Side-chain chemistry of a minibinder against a Rudaea DUF4375 protein

The site on this DUF4375 domain-containing protein, from an unclassified Rudaea, poses a problem of mixed chemistry. Its largely helical surface sets tryptophan and phenylalanine rings among glutamates and small polar groups, so a binder must cover hydrophobic patches while accommodating their polar neighbours. All structures and binding outcomes described here are computed predictions, not measurements.

The target sequence, possibly one domain of the protein: MAETPQQSQAHAKLEERWSKLGFEALSHPEQEAIALFWLEGEVMNGGLHQFFANSCGDLSSLVLSGLARLGAKQTLAQFESAISKLGAGLYLHDRQVRLAHLERLPPDAFDAETVALQAYPEPSFRLALADLAIYYSASHD

The starting minibinder, 68 residues long: MPNREYAFRRRLRLAERMLEYLVEEAEEEGVSLEEVLEEFMEKNKGKYPDSFYYMLLYLYEEYERERR

Structure prediction before any mutation:
Amino acid sequence: MAETPQQSQAHAKLEERWSKLGFEALSHPEQEAIALFWLEGEVMNGGLHQFFANSCGDLSSLVLSGLARLGAKQTLAQFESAISKLGAGLYLHDRQVRLAHLERLPPDAFDAETVALQAYPEPSFRLALADLAIYYSASHD
Amino acid sequence: MPNREYAFRRRLRLAERMLEYLVEEAEEEGVSLEEVLEEFMEKNKGKYPDSFYYMLLYLYEEYERERR
Repeated sequence: MAETPQQSQAHAKLEERWSKLGFEALSHPEQEAIALFWLEGEVMNGGLHQFFANSCGDLSSLVLSGLARLGAKQTLAQFESAISKLGAGLYLHDRQVRLAHLERLPPDAFDAETVALQAYPEPSFRLALADLAIYYSASHD
Repeated sequence: MPNREYAFRRRLRLAERMLEYLVEEAEEEGVSLEEVLEEFMEKNKGKYPDSFYYMLLYLYEEYERERR
């Protein structure tokens, strides 16, 4: 799947802004785009368990808002299902607490959601999801 | 192509571009790349997965080796 020139420009602008300014200085849509980029990579590499165990699991609220902004209803439903198993609020923002909770869950607690996310969206849709989020973040002026 | 390989390549490409920006910043500010990289990592602590951190460190080490 090839990026459009407009997508490529948005990617470069976000990456440059992130390197220069740092995550906390980015706009909300830019932060959402980064969170979705990490979600996709972690899920495809090691599933939702890997995503939640990693530091980027702290970005789960941005994943929720980003998926809602994009209207990605099926992906959002799977992520919400996983979040309900993890627990809302405290676990989304504190990795130490989240890791302790993850240790109490069955090792396959998120397998159903992970399989669904890995089979969906299509390769082109998954690319479009992350790239579209980046595109929206660049167009937010 | 397997989704994992594609996702990995996208993450690697991101790390490559980030290093390029950090190199430019180090040159512009007249400081070491190590200092800029450390500042970037602290500024963004908790906002990237461990594999991105290790990719960036690997690329940094390769960059320094090639420069010598």

Each trial alters the binder and is compared with the best design so far, called the working design. Residues belong to the binder unless assigned to the target.

1. R11Y+L14V alters the first helix, where Arg11 lies against target Trp38 and pairs with target Glu42, and Leu14 touches target Glu15, Trp18, Phe37 and Trp38. Relative to the start, the pair is predicted to favor complex formation and becomes the working design. Tyr11 covers target Phe37, Trp38 and Gly41 and hydrogen-bonds to target Glu42 and nearby backbone, while Val14 keeps only target Glu15 and Phe37. The smaller valine may make room for the ring, but neither change is isolated.

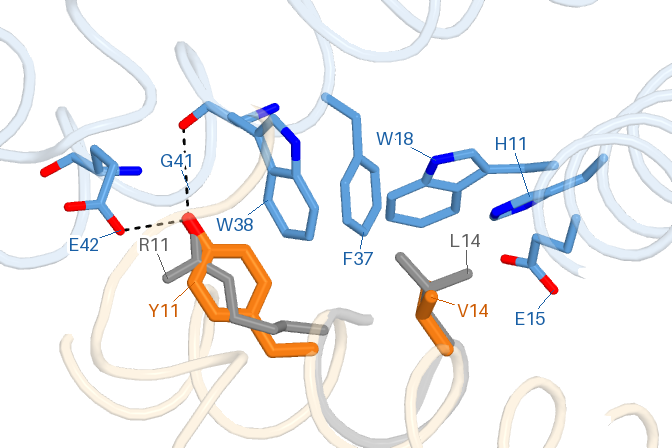
R11Y+L14V near target Phe37, Trp38 and Glu42, with old side chains gray, new ones orange and target residues blue. Throughout, dashed lines are the polar contacts of just the one model drawn; the text follows the consensus of the predictions, so the two can differ.

2. N44L replaces a second-helix asparagine that rests on target Trp18 and hydrogen-bonds to it and to the backbone of target Phe23. Predicted engagement of the target falls sharply. Leucine still touches the tryptophan but cannot form these hydrogen bonds, which suggests that nonpolar contact alone is inadequate here.

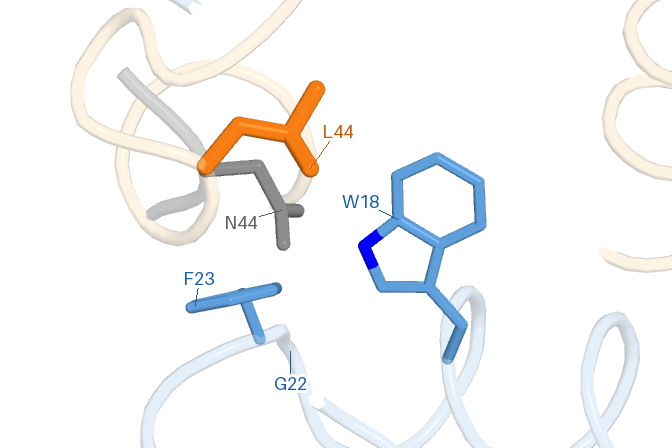
N44L beside target Trp18, Gly22 and Phe23.

3. M18L+K47V changes Met18, which lies on target Glu15, Trp18 and Ser19, and the loop residue Lys47, which touches target Phe23, pairs with target Glu24 and bonds through its backbone to target Trp38. The binder is now expected to bind less readily. Leu18 keeps the methionine's partners, whereas Val47 loses the salt bridge. That lost charge pair is a plausible cause, though untested alone.

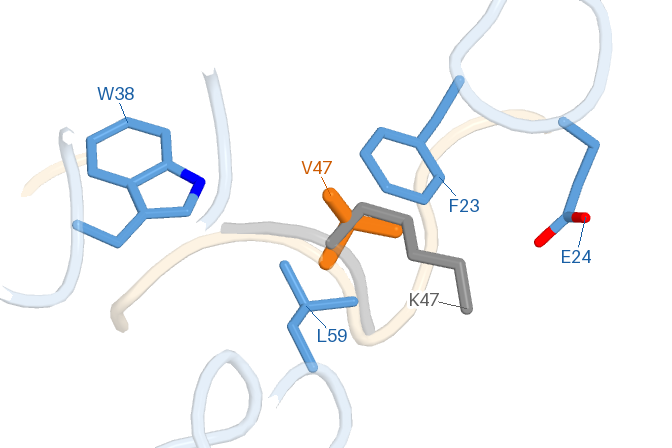
K47V with target Phe23, Glu24 and Trp38.

4. M1Y+S51P changes the terminal Met1, which grazes target Met44 and Gln118, and third-helix Ser51, which grazes target Glu42. Relative to the working design, the model suggests that this disfavors complex formation. Tyr1 finds no stable partner and Pro51 only brushes target Asn54. These contacts explain little, although proline could disturb its helix.

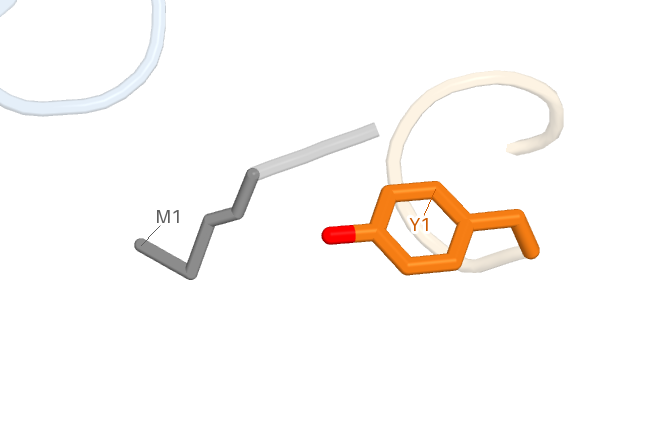
M1Y, with the old binder laid onto the new pose and no target residue close enough to draw.

5. Y11M+K43Y replaces Tyr11, with its packing and hydrogen bonds around target Trp38 and Glu42, and second-helix Lys43, which touches target Gly22. Modelled engagement wanes. Met11 retains only target Trp38, and Tyr43 makes no lasting contact. Either loss might contribute, so this does not establish a need for tyrosine at position 11.

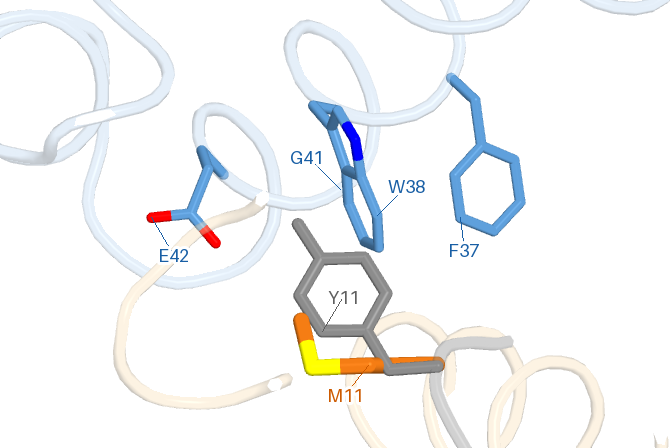
Y11M with target Phe37, Trp38, Gly41 and Glu42.

6. E25N alters a first-helix glutamate that scarcely reaches target Ser19. The binder is predicted to bind more readily, and the change is carried forward. Asn25 hydrogen-bonds to that serine and rests against target Lys20, which also gains a salt bridge from binder Glu28. The shorter, neutral amide probably fits the serine's hydroxyl better.

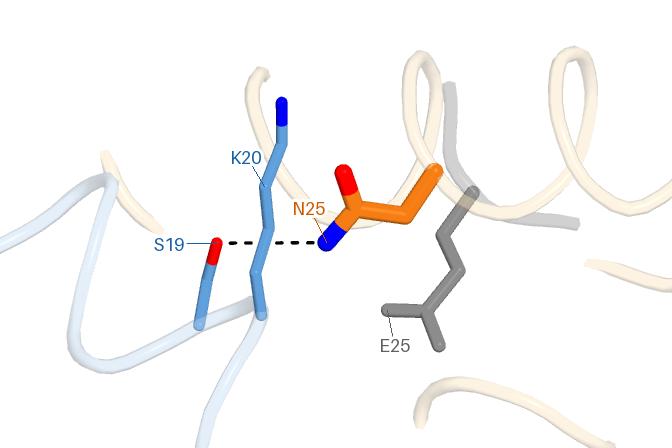
E25N beside target Ser19 and Lys20.

7. M18I puts a branched side chain where methionine meets target Glu15, Trp18 and Ser19. Predicted complex formation is essentially unaffected, and the working design stands. Ile18 loses the serine but keeps the others, so this position appears to tolerate some variation in hydrophobic shape.

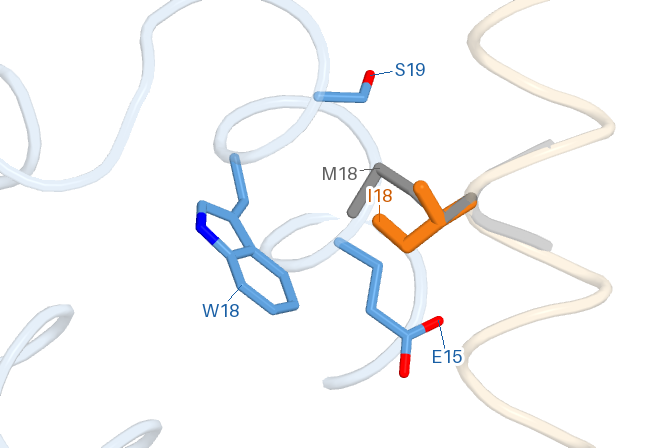
M18I against target Glu15, Trp18 and Ser19.

8. R4T+N25Y changes first-helix Arg4, which leans on target Asn45, and Asn25, the partner of target Ser19 and Lys20. Computed engagement weakens. Thr4 makes only glancing contact. Tyr25 still touches the lysine, but the serine hydrogen bond and the Glu28 salt bridge disappear. A bulky ring may disrupt this polar arrangement, though Thr4 could share the blame.

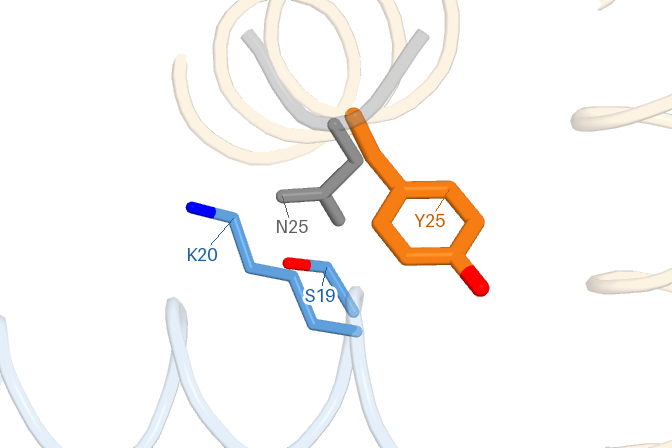
N25Y with target Ser19 and Lys20.

9. M1W+F40A alters the loosely placed Met1 and second-helix Phe40, which covers target Trp18 and Ser19. The variant is expected to bind less readily. Trp1 gains contacts with target Gly46, Asp111, Thr114 and Gln118, while Ala40 leaves the tryptophan and Asn25 loses its hydrogen bond. New contacts at the terminus may not repay the removal of a central aromatic ring.

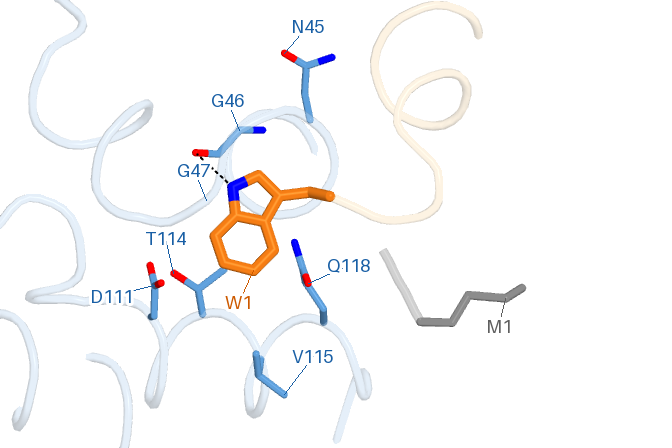
M1W near target Gly46, Asp111, Thr114 and Gln118, with the old binder laid onto the new pose.

10. N44K exchanges the amide bonded to target Trp18 and the Phe23 backbone for a long, charged side chain. In the model, this disfavors complex formation. Lys44 only skims the phenylalanine, and binder Lys47 shifts its salt bridge from target Glu24 to target Asp58. Together with the leucine result, this suggests that the position needs asparagine's particular reach and hydrogen bonding.

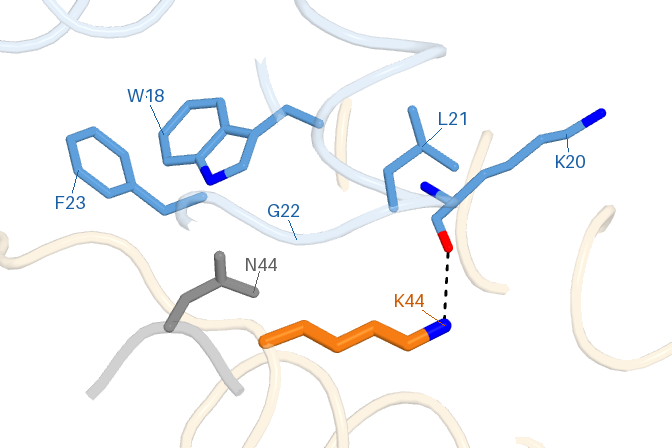
N44K near target Trp18, Gly22 and Phe23.

11. Y21N shortens a first-helix residue that lies along target Glu15 and Glu16 and hydrogen-bonds to the backbone of target Ala12. Predicted engagement persists about unchanged, and Tyr21 stays. Asn21 makes only faint contacts, so the tyrosine apparently contributes less than its interactions would imply.

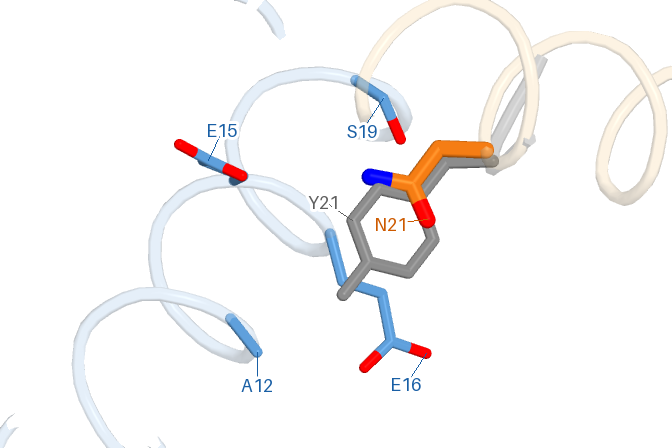
Y21N with target Ala12, Glu15, Glu16 and Ser19.

12. P49E+F52Y changes the loop residue Pro49, set against target Trp38, Glu42 and Cys56, and third-helix Phe52, also on that tryptophan. The binder is predicted to bind much as before, and neither change is kept. The packing survives, and Glu49 adds hydrogen bonds to the backbone of target Ser55 and Cys56. Repulsion from target Glu42 and the loss of Asp50's backbone bond to target Asn54 may offset that gain.

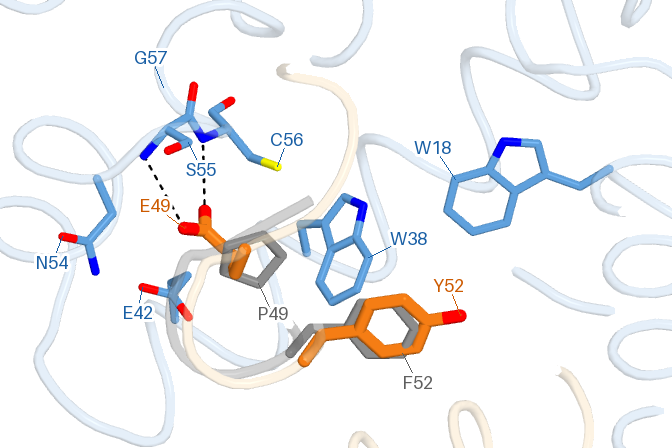
P49E+F52Y among target Trp38, Glu42, Ser55 and Cys56.

13. Y48L removes a loop aromatic that rests on target Trp38. Complex formation seems unaffected in the prediction, so the working design remains. Leu48 touches target Trp18 instead and bonds through its backbone to target Ser55, perhaps trading one hydrophobic contact for a comparable one.

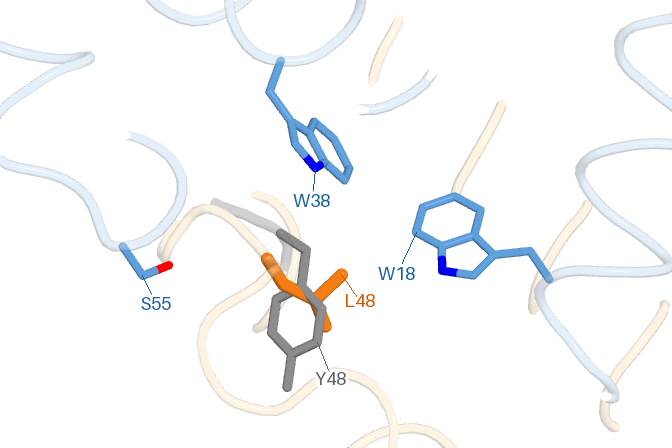
Y48L with target Trp18, Trp38 and Ser55.

14. R10H+N25E changes first-helix Arg10, which lies on target Phe37, and returns Asn25, bonded to target Ser19, to glutamate. Modelled engagement declines. His10 touches target Phe37, Glu40 and Gly41 and bonds to the phenylalanine's backbone, but Glu25 loses the serine hydrogen bond and the Glu28 salt bridge goes too. This mirrors trial 6, so the reversion is the likelier cause; histidine's own effect is unresolved.

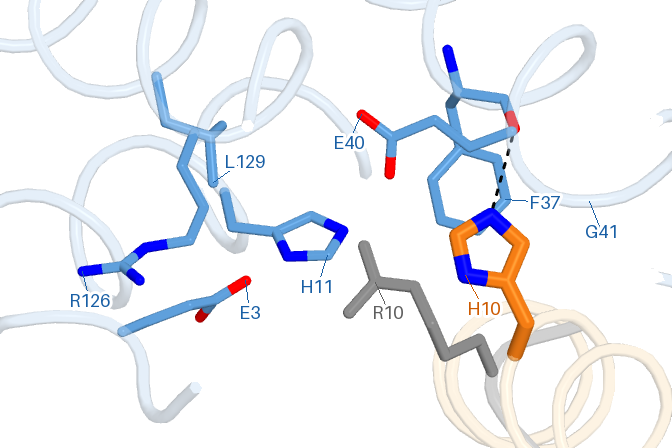
R10H near target Phe37, Glu40 and Gly41.

15. R4E+D50L changes Arg4, against target Asn45, and third-helix Asp50, which pairs with target Arg95 and bonds through its backbone to target Asn54. The variant is expected to bind about as readily and is not adopted. Glu4 hardly reaches the target, and Leu50 keeps only the backbone bond. The salt bridge thus appears dispensable, at least in this combination.

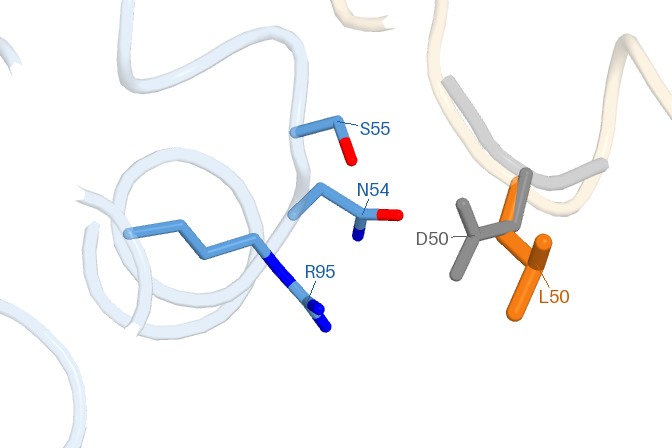
D50L with target Asn54, Ser55 and Arg95.

16. Y11E+L37Y replaces Tyr11, which spans target Phe37, Trp38, Gly41 and Glu42, and second-helix Leu37, which has no steady target contact. The pair is predicted to favor complex formation and becomes the working design. Glu11 keeps only target Trp38 and sits near the like charge of target Glu42, while Tyr37 also stays off the target. Elsewhere, Arg10 gains a hydrogen bond to the backbone of target Phe37, and Asp50 to target Ser55. The changed residues' contacts do not explain the gain; altered packing within the binder is one possibility.

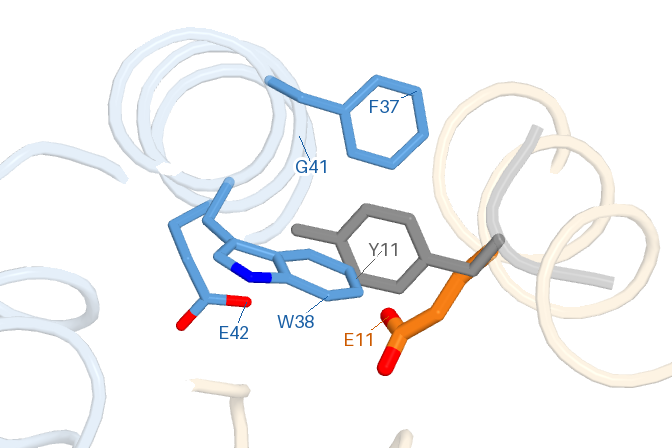
Y11E with target Phe37, Trp38, Gly41 and Glu42.

17. N44L+P49A changes Asn44, bonded to target Trp18 and Phe23, and Pro49, against target Trp38, Glu42 and Cys56. Computed engagement drops steeply. Leu44 merely grazes target Trp18, Ala49 keeps only target Trp38, and Lys47 loses its salt bridge. Since N44L alone also caused a large predicted loss, it probably accounts for much of this one.

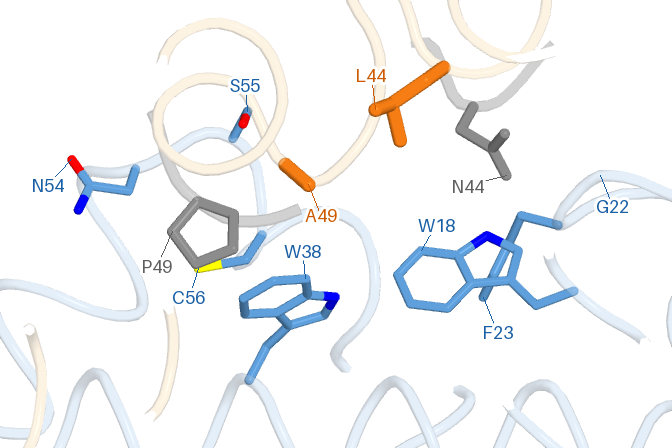
N44L+P49A with target Trp18, Phe23, Trp38 and Cys56.

18. K43L removes the charge from the residue touching target Gly22. The binder is predicted to bind as before, and the change is not kept. Leu43 preserves that contact, which suggests that it relies on the hydrocarbon part of the side chain.

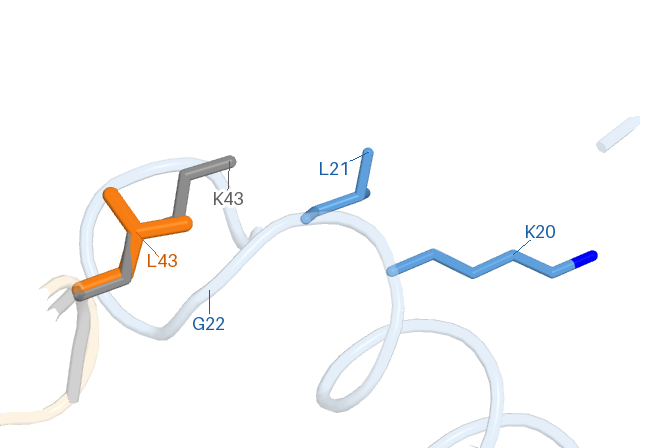
K43L near target Lys20, Leu21 and Gly22.

The best design overall comes from trial 16 and differs from the start by R11E+L14V+E25N+L37Y. It is predicted to bind far better than the start, with a confidently modelled interface.

Its sequence: MPNREYAFRRELRVAERMLEYLVENAEEEGVSLEEVYEEFMEKNKGKYPDSFYYMLLYLYEEYERERR

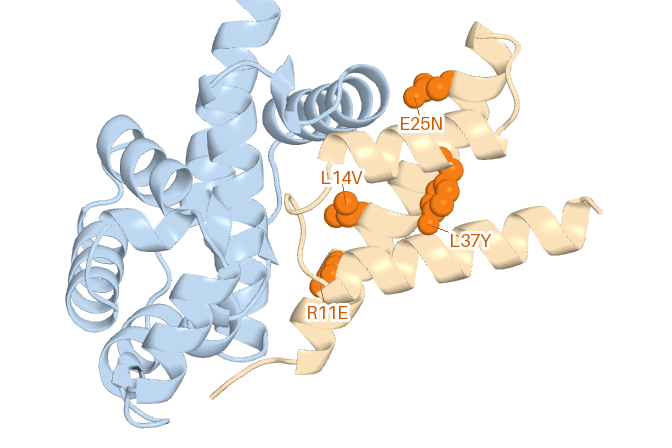
The final complex, with the target pale blue, the binder pale orange and side chains that differ from the start as orange spheres.

For this target, the predictions favor hydrophobic cover over its aromatic rings, bordered by well-placed amides. The clearest preferences are Asn44, bonded to target Trp18 and the Phe23 backbone, and Asn25, bonded to target Ser19. Val14, Met18, Phe40, Tyr48, Pro49 and Phe52 supply the cover over target Trp18, Phe37 and Trp38, with some latitude at positions 18, 48, 49 and 52. Paired changes suggest keeping an aromatic ring at 40 and a lysine at 47 for target Glu24. Glu11 is favored only as tested, alongside Tyr37, while positions 21, 43 and 50 appear permissive. The predictions argue against leucine or lysine at 44 and glutamate at 25 and, less certainly, against tyrosine at 25, proline at 51 and reliance on bulky terminal residues.